A binder for this helix-turn-helix transcriptional regulator from Pseudomonadota has to satisfy two kinds of chemistry at once. The site presents leucines and aromatic rings on neighbouring helices, with acidic and basic side chains close by, so the greasy surface must be covered without burying unpaired charges. All structures and binding effects described here came from computational prediction, and none was measured.

Target sequence: MKTRTPDALERRLLADPLVRQAFDELAPQYAVARVLIEARARAGLSQAELARRMGTTQSVIARLESGRTAPSLRTLQRYAESVGGRLTVKIEA

Starting binder sequence: SPEDIAEEIAEAFDKLAEGDSEALEKIVDLAEEIQESGDSEGMREFIREAEDFLDEGEDISLKDKKLLNSIIKVFEAILAAQ

Predicted starting complex, target first:
Amino acid sequence: MKTRTPDALERRLLADPLVRQAFDELAPQYAVARVLIEARARAGLSQAELARRMGTTQSVIARLESGRTAPSLRTLQRYAESVGGRLTVKIEA
Amino acid sequence: SPEDIAEEIAEAFDKLAEGDSEALEKIVDLAEEIQESGDSEGMREFIREAEDFLDEGEDISLKDKKLLNSIIKVFEAILAAQ
């Protein structure tokens, strides 16, 4: 029987070493995207409201939150300030 | 046939955009079939449809978007090696 849950489908795909390698390479930018989404949600802001605070467009916010590209540190700082937060970066050994 | 796989890809992504709960599994089935057969045109069609979906789509989880993007990267790497 084919897989029916998101976790089962993920396990099926990640059994392929090429897929696993690509998935692992994408992990940092998608982790950043999740942090951005959560920070905006905690601030109670829509993408459009955040865009206005940042002086940009809703589509730019959507792209930042998509995980498809890695934002610059400057962009992360502006995002953090605009949601009323603070950017902190940690690299753990 | 080539036209059949292209239509199946497009239909599966349309259903995913509509919120069909089985669409993502169908997309993965198609991707595996394309990869196993070495179907380069199928890979290009998959990439085109998946990128279009990801550029518009907000209807699936961030993790599922990452899985789709992972498949895109694999197909791009295979095509580049040819």

In the starting model, binder helix 4 lay along the target's nonpolar surface, from Leu62 against target Tyr30 to Val74 against target Leu18. Acidic residues on binder helix 2 paired with target Lys2 and Arg12, while helix 3 met target Arg68.

## Round 1: V74S

Under the V74S variant, interaction with the target was predicted to be favoured, and the change was kept. The binder's valine on helix 4 had rested against target Leu18 and Val19, and serine kept both neighbours. Binder Ile78 also came into contact with Leu18. The smaller side chain may have let this end of the helix settle closer.

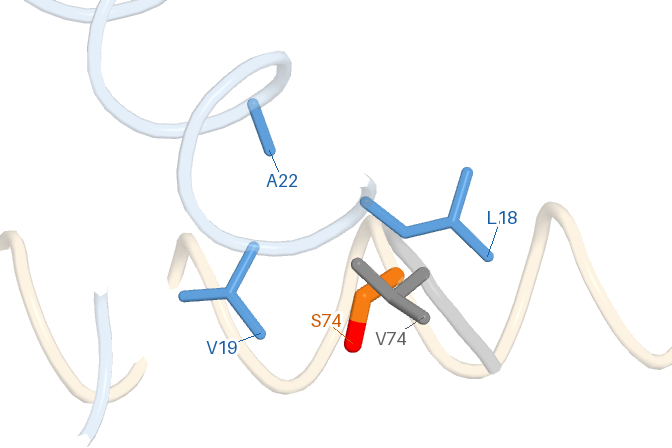
V74S beside target Leu18, Val19 and Ala22, with the old side chain gray, the new one orange and target residues blue. Throughout, dashed lines are the polar contacts of just the one model drawn; the text goes by what most predictions agree on, which may be fewer bonds.

## Round 2: L62K/K65M/K66M

Consider L62K/K65M/K66M, which greatly worsened predicted binding and was dropped. On binder helix 4, Leu62 had covered target Tyr30, Ala33 and Arg34, Lys66 had lain across Phe23, Leu26, Ala27 and Tyr30, and Lys65 had only grazed the target. The variant could not be placed reliably. A new positive charge near target Arg34 was a plausible liability, though its effect was not isolated.

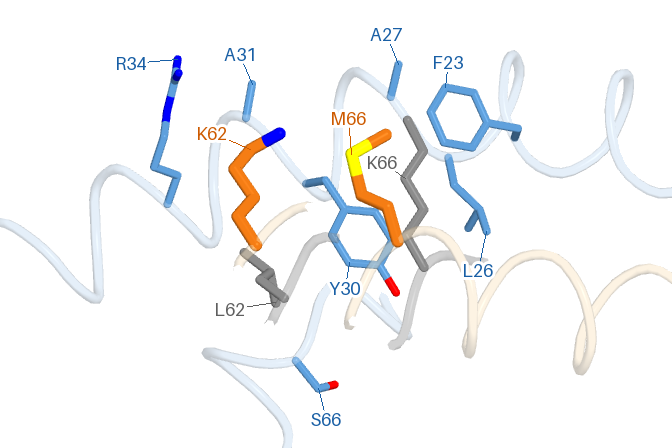
L62K and K66M with target residues including Phe23, Tyr30 and Arg34.

## Round 3: E25D

E25D probably impaired binding severely, according to the prediction, and was discarded. Glu25 on binder helix 2 had formed a salt bridge with target Arg12, whereas aspartate merely brushed Arg4, Leu9 and Arg12. Aspartate has the same charge but is one methylene shorter, which suggested a problem of reach.

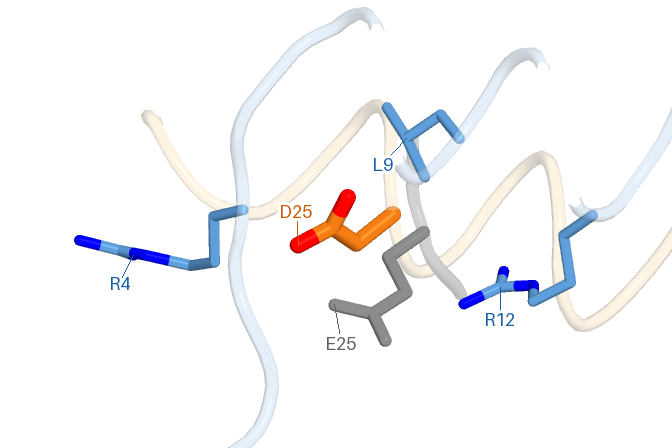
E25D near target Arg4, Leu9 and Arg12.

## Round 4: S21Q/V28G/K66L

With S21Q/V28G/K66L, the modelled interaction was more favourable, and all three changes were carried forward. Leu66 on binder helix 4 inherited lysine's contacts with target Phe23, Leu26, Ala27 and Tyr30. Replacing a charge with hydrocarbon in this nonpolar patch was a likely benefit, although it was never tested alone.

Binder loop position 21 had no stable contact before or after. On helix 2, Gly28 gave up valine's packing against target Leu9 and Leu13, while binder Glu32 gained contact with Leu13.

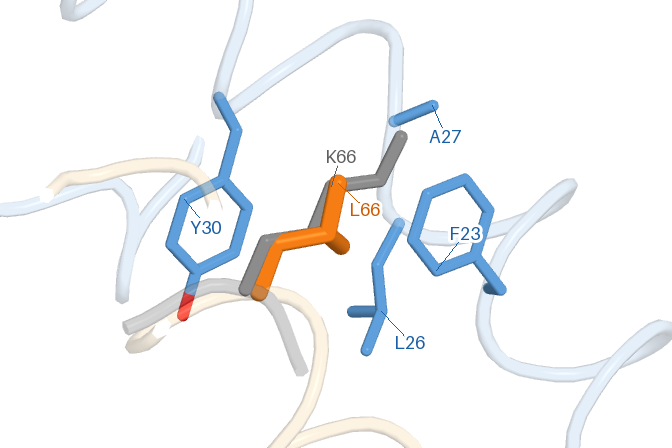
K66L among target Phe23, Leu26, Ala27 and Tyr30.

## Round 5: E22W/E32Y

Take E22W/E32Y, which worsened computed binding and was not kept. Both positions lay on binder helix 2, but position 22 had no lasting contact in either form. Glu32 had touched target Leu13 and formed a salt bridge with Arg12, and tyrosine held neither partner, making it the likelier cause.

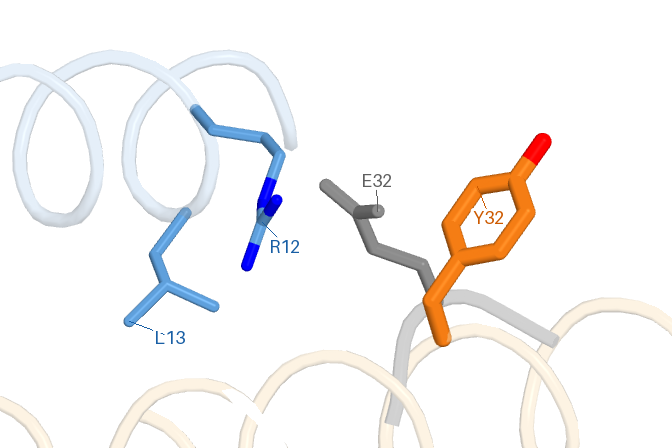
E32Y beside target Arg12 and Leu13.

## Round 6: L62V

L62V was expected to impair binding, so leucine stayed. In the best design so far, this binder helix 4 residue spanned target Tyr30, Ala33, Arg34 and Ile37. Valine reached only Tyr30. Although also hydrophobic, it seemed too short to cover the patch.

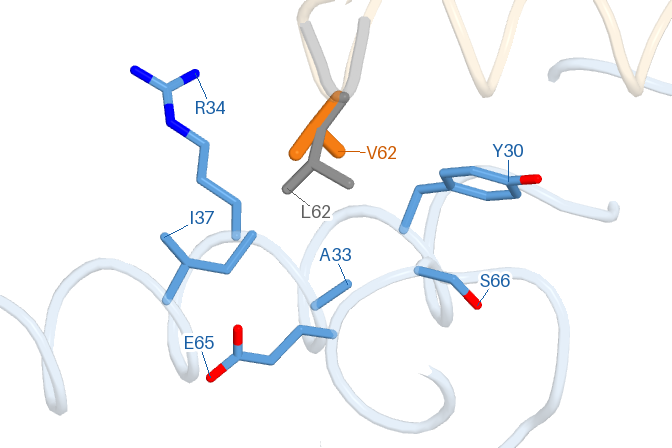
L62V with target residues including Tyr30, Ala33, Arg34 and Ile37.

## Round 7: E22D/L67H

Under E22D/L67H, the predicted interaction was strongly disfavoured, and the pair was rejected. Binder position 22 again stayed out of the interface. On helix 4, Leu67 had touched target Glu10 and Leu13, whereas histidine touched Glu10 and Phe23.

Elsewhere, binder Leu24 lost target Leu9, binder Glu25 lost its salt bridge to target Arg4, and binder Lys63 came near that arginine's like charge. A polar ring in leucine's place may have shifted the wider interface.

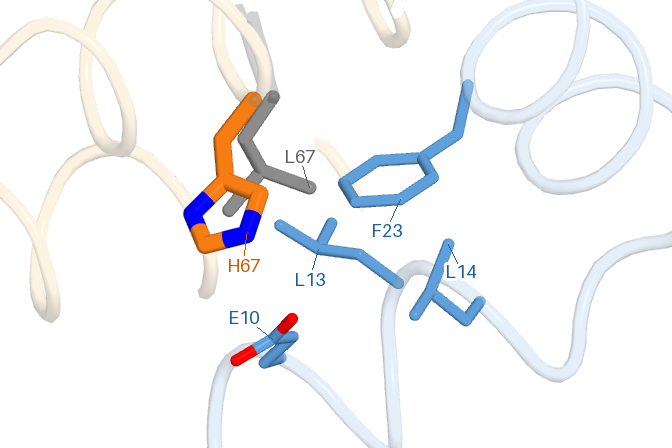
L67H among target Glu10, Leu13, Leu14 and Phe23.

## Round 8: E32Q/L67E/I78L

Consider E32Q/L67E/I78L, which sharply weakened modelled binding and was set aside. No dependable arrangement emerged to show what became of the binder's contacts with target Arg12, Leu13 and Leu18. Glutamate at binder position 67 would have put a negative charge beside target Glu10 and nonpolar Leu13, a plausible but unproven cause.

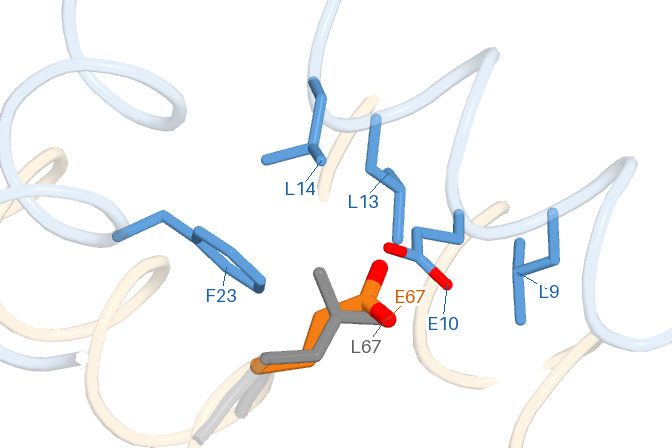
L67E laid onto the earlier design's pose, near target Glu10, Leu13 and Phe23.

## Round 9: E25W/L67H/N69F

E25W/L67H/N69F was predicted to impair binding greatly and was dropped. Its bound position was uncertain, leaving only the old contacts as clues. Tryptophan could not reproduce binder Glu25's salt bridges with target Arg4 and Arg12, nor phenylalanine the hydrogen bond from binder Asn69 to target Tyr30. Histidine again replaced the binder's nonpolar Leu67. Any of these could have contributed.

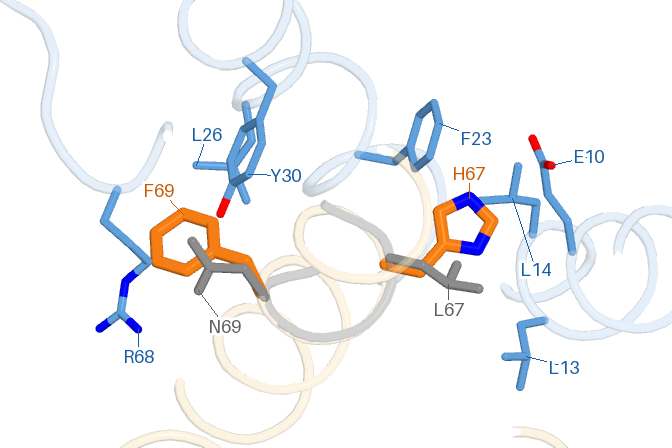
N69F and L67H laid onto the earlier design's pose, near target Glu10, Phe23, Leu26 and Tyr30.

## Round 10: E32W/K65Q/L67I

With E32W/K65Q/L67I, the computed interaction was far less favourable, and none of the changes was kept. Binder Trp32 still lay against target Arg12, but without the salt bridge or the Leu13 contact. Binder Ile67 kept target Glu10 but also lost Leu13, and binder Leu24 lost target Leu9. Position 65 remained marginal. Lost charge pairing and looser packing may both have mattered.

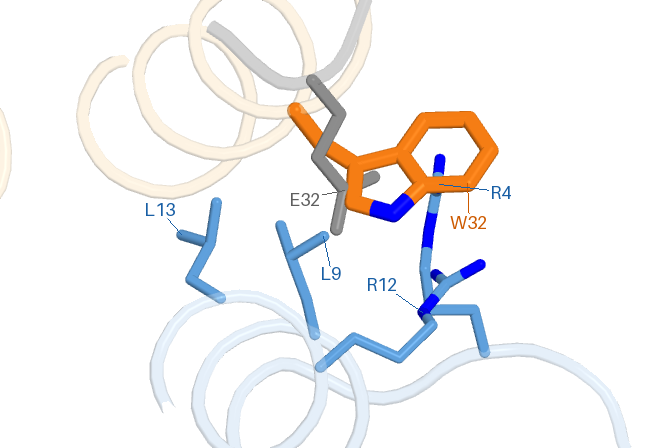
E32W near target Arg4, Leu9, Arg12 and Leu13.

## Round 11: L68I/S70A

Take L68I/S70A, which improved predicted binding and gave the best design so far. On binder helix 4, alanine kept Ser70's contacts with target Ala22 and Phe23 while giving up a hydrogen bond to the Phe23 backbone. Binder Glu32 also lost contact with target Leu13.

The contacts alone did not explain the gain. Alanine favours helices and is easier to bury than serine, which may have helped. Binder position 68 had no steady partner on the target, but an indirect effect remained possible.

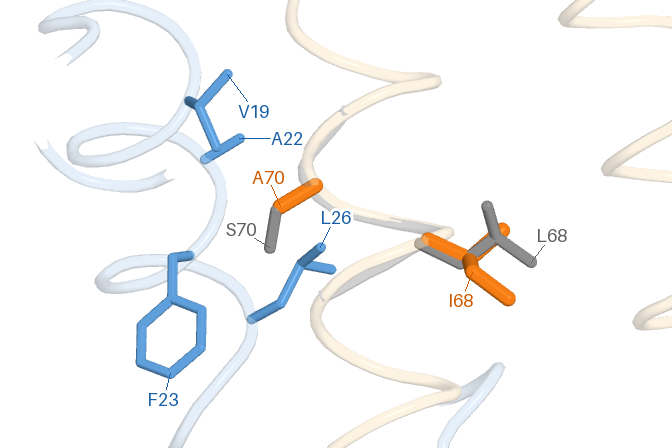
S70A and L68I with target Val19, Ala22, Phe23 and Leu26.

## Round 12: L62V

L62V, now made in the updated design, was expected to impair binding severely and was again rejected. The binder's valine touched target Tyr30 and Ile37 but lost Ala33 and Arg34. This supported the idea that leucine's reach mattered, though the contacts did not explain the larger penalty.

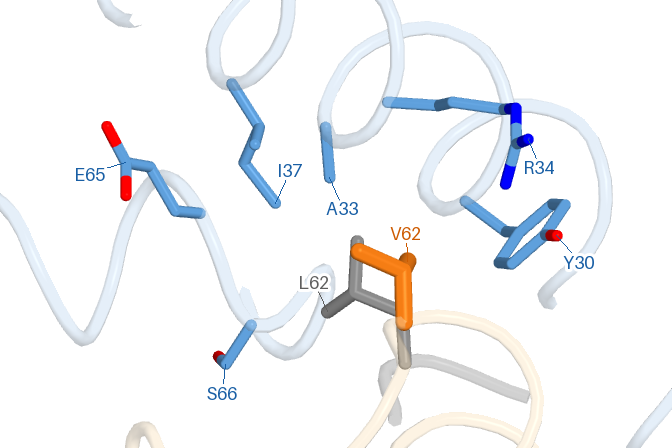
L62V beside target Tyr30, Ala33, Arg34 and Ile37.

## Round 13: I71V

Under I71V, the modelled interaction was essentially unaffected, and isoleucine was retained. Valine on binder helix 4 kept target Leu13 and added Val19, while binder Gln35 gained packing against target Asp16. The position apparently tolerated a smaller hydrophobic residue, but the added contacts brought no clear advantage.

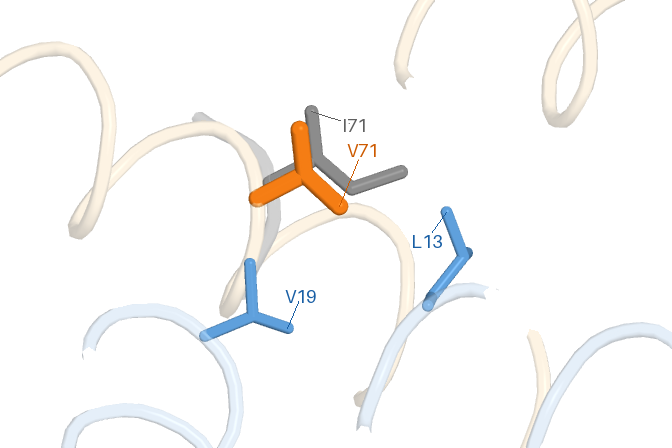
I71V beside target Leu13 and Val19.

## Round 14: L67F/K73I

Consider L67F/K73I, which made predicted binding much worse and was discarded. On binder helix 4, Leu67 had by now nestled against target Glu10, Leu14 and Phe23, and Lys73 against Ala22. The variant yielded no trustworthy complex. A rigid phenyl ring may have crowded leucine's space, although K73I could have shared the blame.

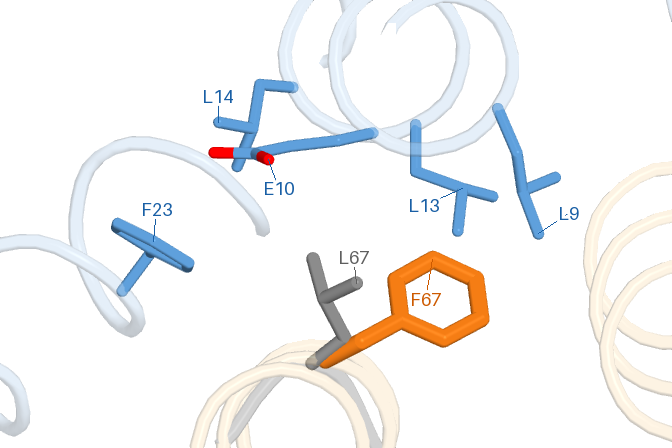
L67F laid onto the earlier design's pose, near target Glu10, Leu14 and Phe23.

## Round 15: E36D/L66A/N69L

E36D/L66A/N69L probably impaired binding greatly, by the computed comparison, and was dropped. The new contacts could not be established. Alanine would have covered less of the target patch from Phe23 to Tyr30 than binder Leu66, and leucine could not supply binder Asn69's hydrogen bond to Tyr30. Binder Glu36 had made no persistent contact, so the helix 4 changes were the stronger suspects.

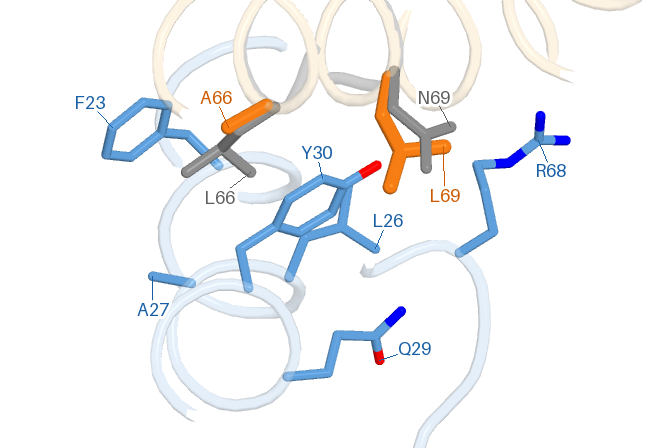
L66A and N69L laid onto the earlier design's pose, near target Phe23, Leu26, Ala27 and Tyr30.

## Round 16: E25N/L62F/I78V

With E25N/L62F/I78V, interaction was predicted to be disfavoured, and the changes were not kept. Binder Phe62 retained all of leucine's target partners. However, the shorter Asn25 and Val78 only skimmed target Arg4 and Leu18, respectively, where their predecessors had packed. Those losses may have explained the decline, though a poorer fit by phenylalanine was not excluded.

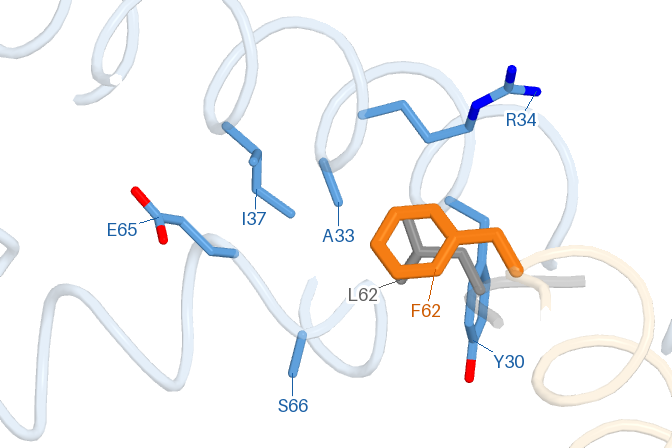
L62F beside target Tyr30, Ala33, Arg34 and Ile37.

## Round 17: D29S/E32Q/E51Q

Take D29S/E32Q/E51Q, which left modelled binding about the same and was not adopted. Binder Ser29 lost aspartate's salt bridges to target Lys2 and Arg12. Binder Gln32 traded its salt bridge for a hydrogen bond to Arg12 and gained target Leu13, while position 51 on helix 3 still only grazed target Arg68. These helix 2 charges seemed dispensable, perhaps because glutamine's contacts compensated.

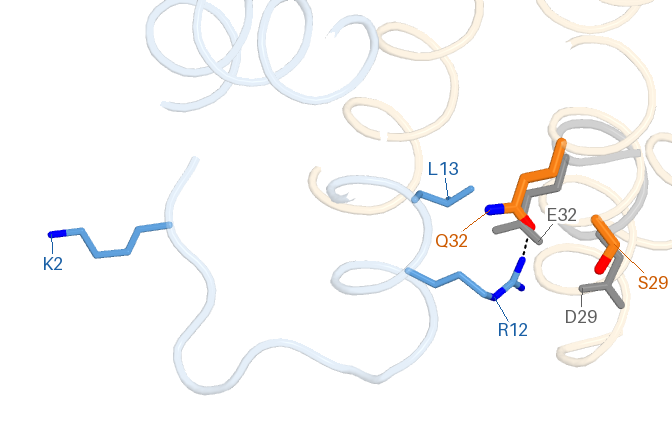
E32Q and D29S with target Lys2, Arg12 and Leu13.

## Round 18: E25I/E32D/K65R

E25I/E32D/K65R was expected to impair binding and was rejected. Binder Ile25 still touched target Arg4, binder Asp32 kept the salt bridge to target Arg12, and binder Arg65 made fuller contact with target Tyr30. The contacts therefore did not explain the loss. Removing a negative charge near the target's arginines was one possibility.

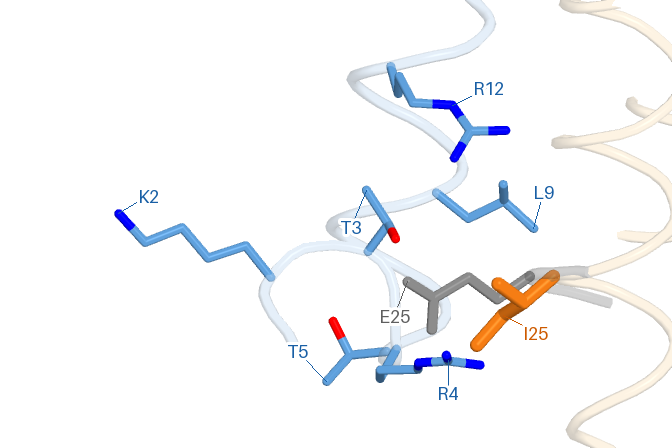
E25I with target residues including Lys2, Arg4, Leu9 and Arg12.

## Round 19: L62I

Under L62I, the predicted interaction was disfavoured, and the binder kept leucine. Isoleucine held target Tyr30 and Ile37 but, like valine, lost Ala33 and Arg34. It matches leucine in size but branches nearer the backbone, which suggested that shape mattered here.

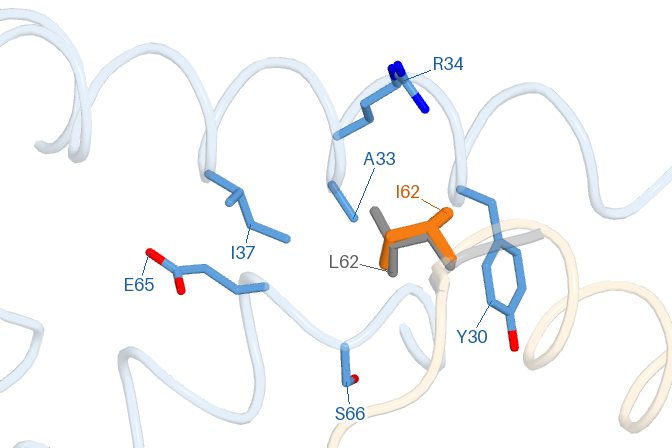
L62I near target Tyr30, Ala33, Arg34 and Ile37.

## What this target wants from a binder

The overall best design came from round 11 and carried S21Q/V28G/K66L/L68I/S70A/V74S. Its predicted binding was far better than the starting design's, and its interface was modelled with confidence.

Final binder sequence: SPEDIAEEIAEAFDKLAEGDQEALEKIGDLAEEIQESGDSEGMREFIREAEDFLDEGEDISLKDKLLINAIIKSFEAILAAQ

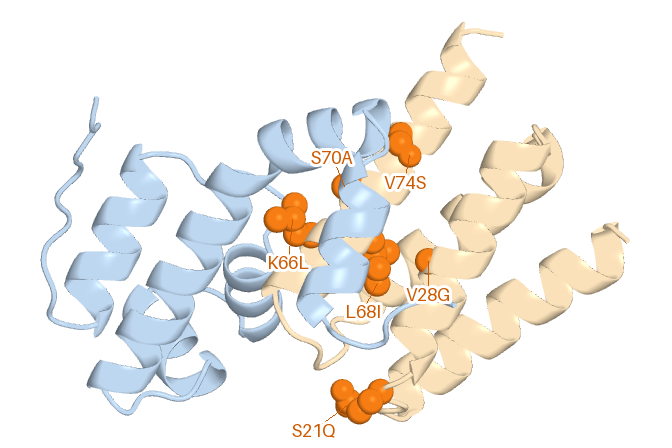
The whole final complex, with the target pale blue, the binder pale orange and side chains that differ from the start as orange spheres.

The predictions favoured an interface carried by binder helix 4, with leucines at 62 against target Tyr30 to Ile37, at 66 against Phe23 to Tyr30, and at 67 against Glu10, Leu14 and Phe23. Evidence was cleanest for Leu62, since the other two were changed only in combinations. Small binder residues suited position 74 and probably 70, while Asn69 supplied a hydrogen bond to target Tyr30 and Ile78 covered target Leu18.

On binder helix 2, the predictions favoured glutamate at 25 near target Arg4, and a long polar residue, glutamate or apparently glutamine, at 32 beside target Arg12. They argued against shortening binder Glu25 or placing valine or isoleucine at 62. With the caution due to combined changes, they also disfavoured aromatic rings at 32, alanine at 66, nonpolar replacements for Asn69, and every substitute tried for Leu67.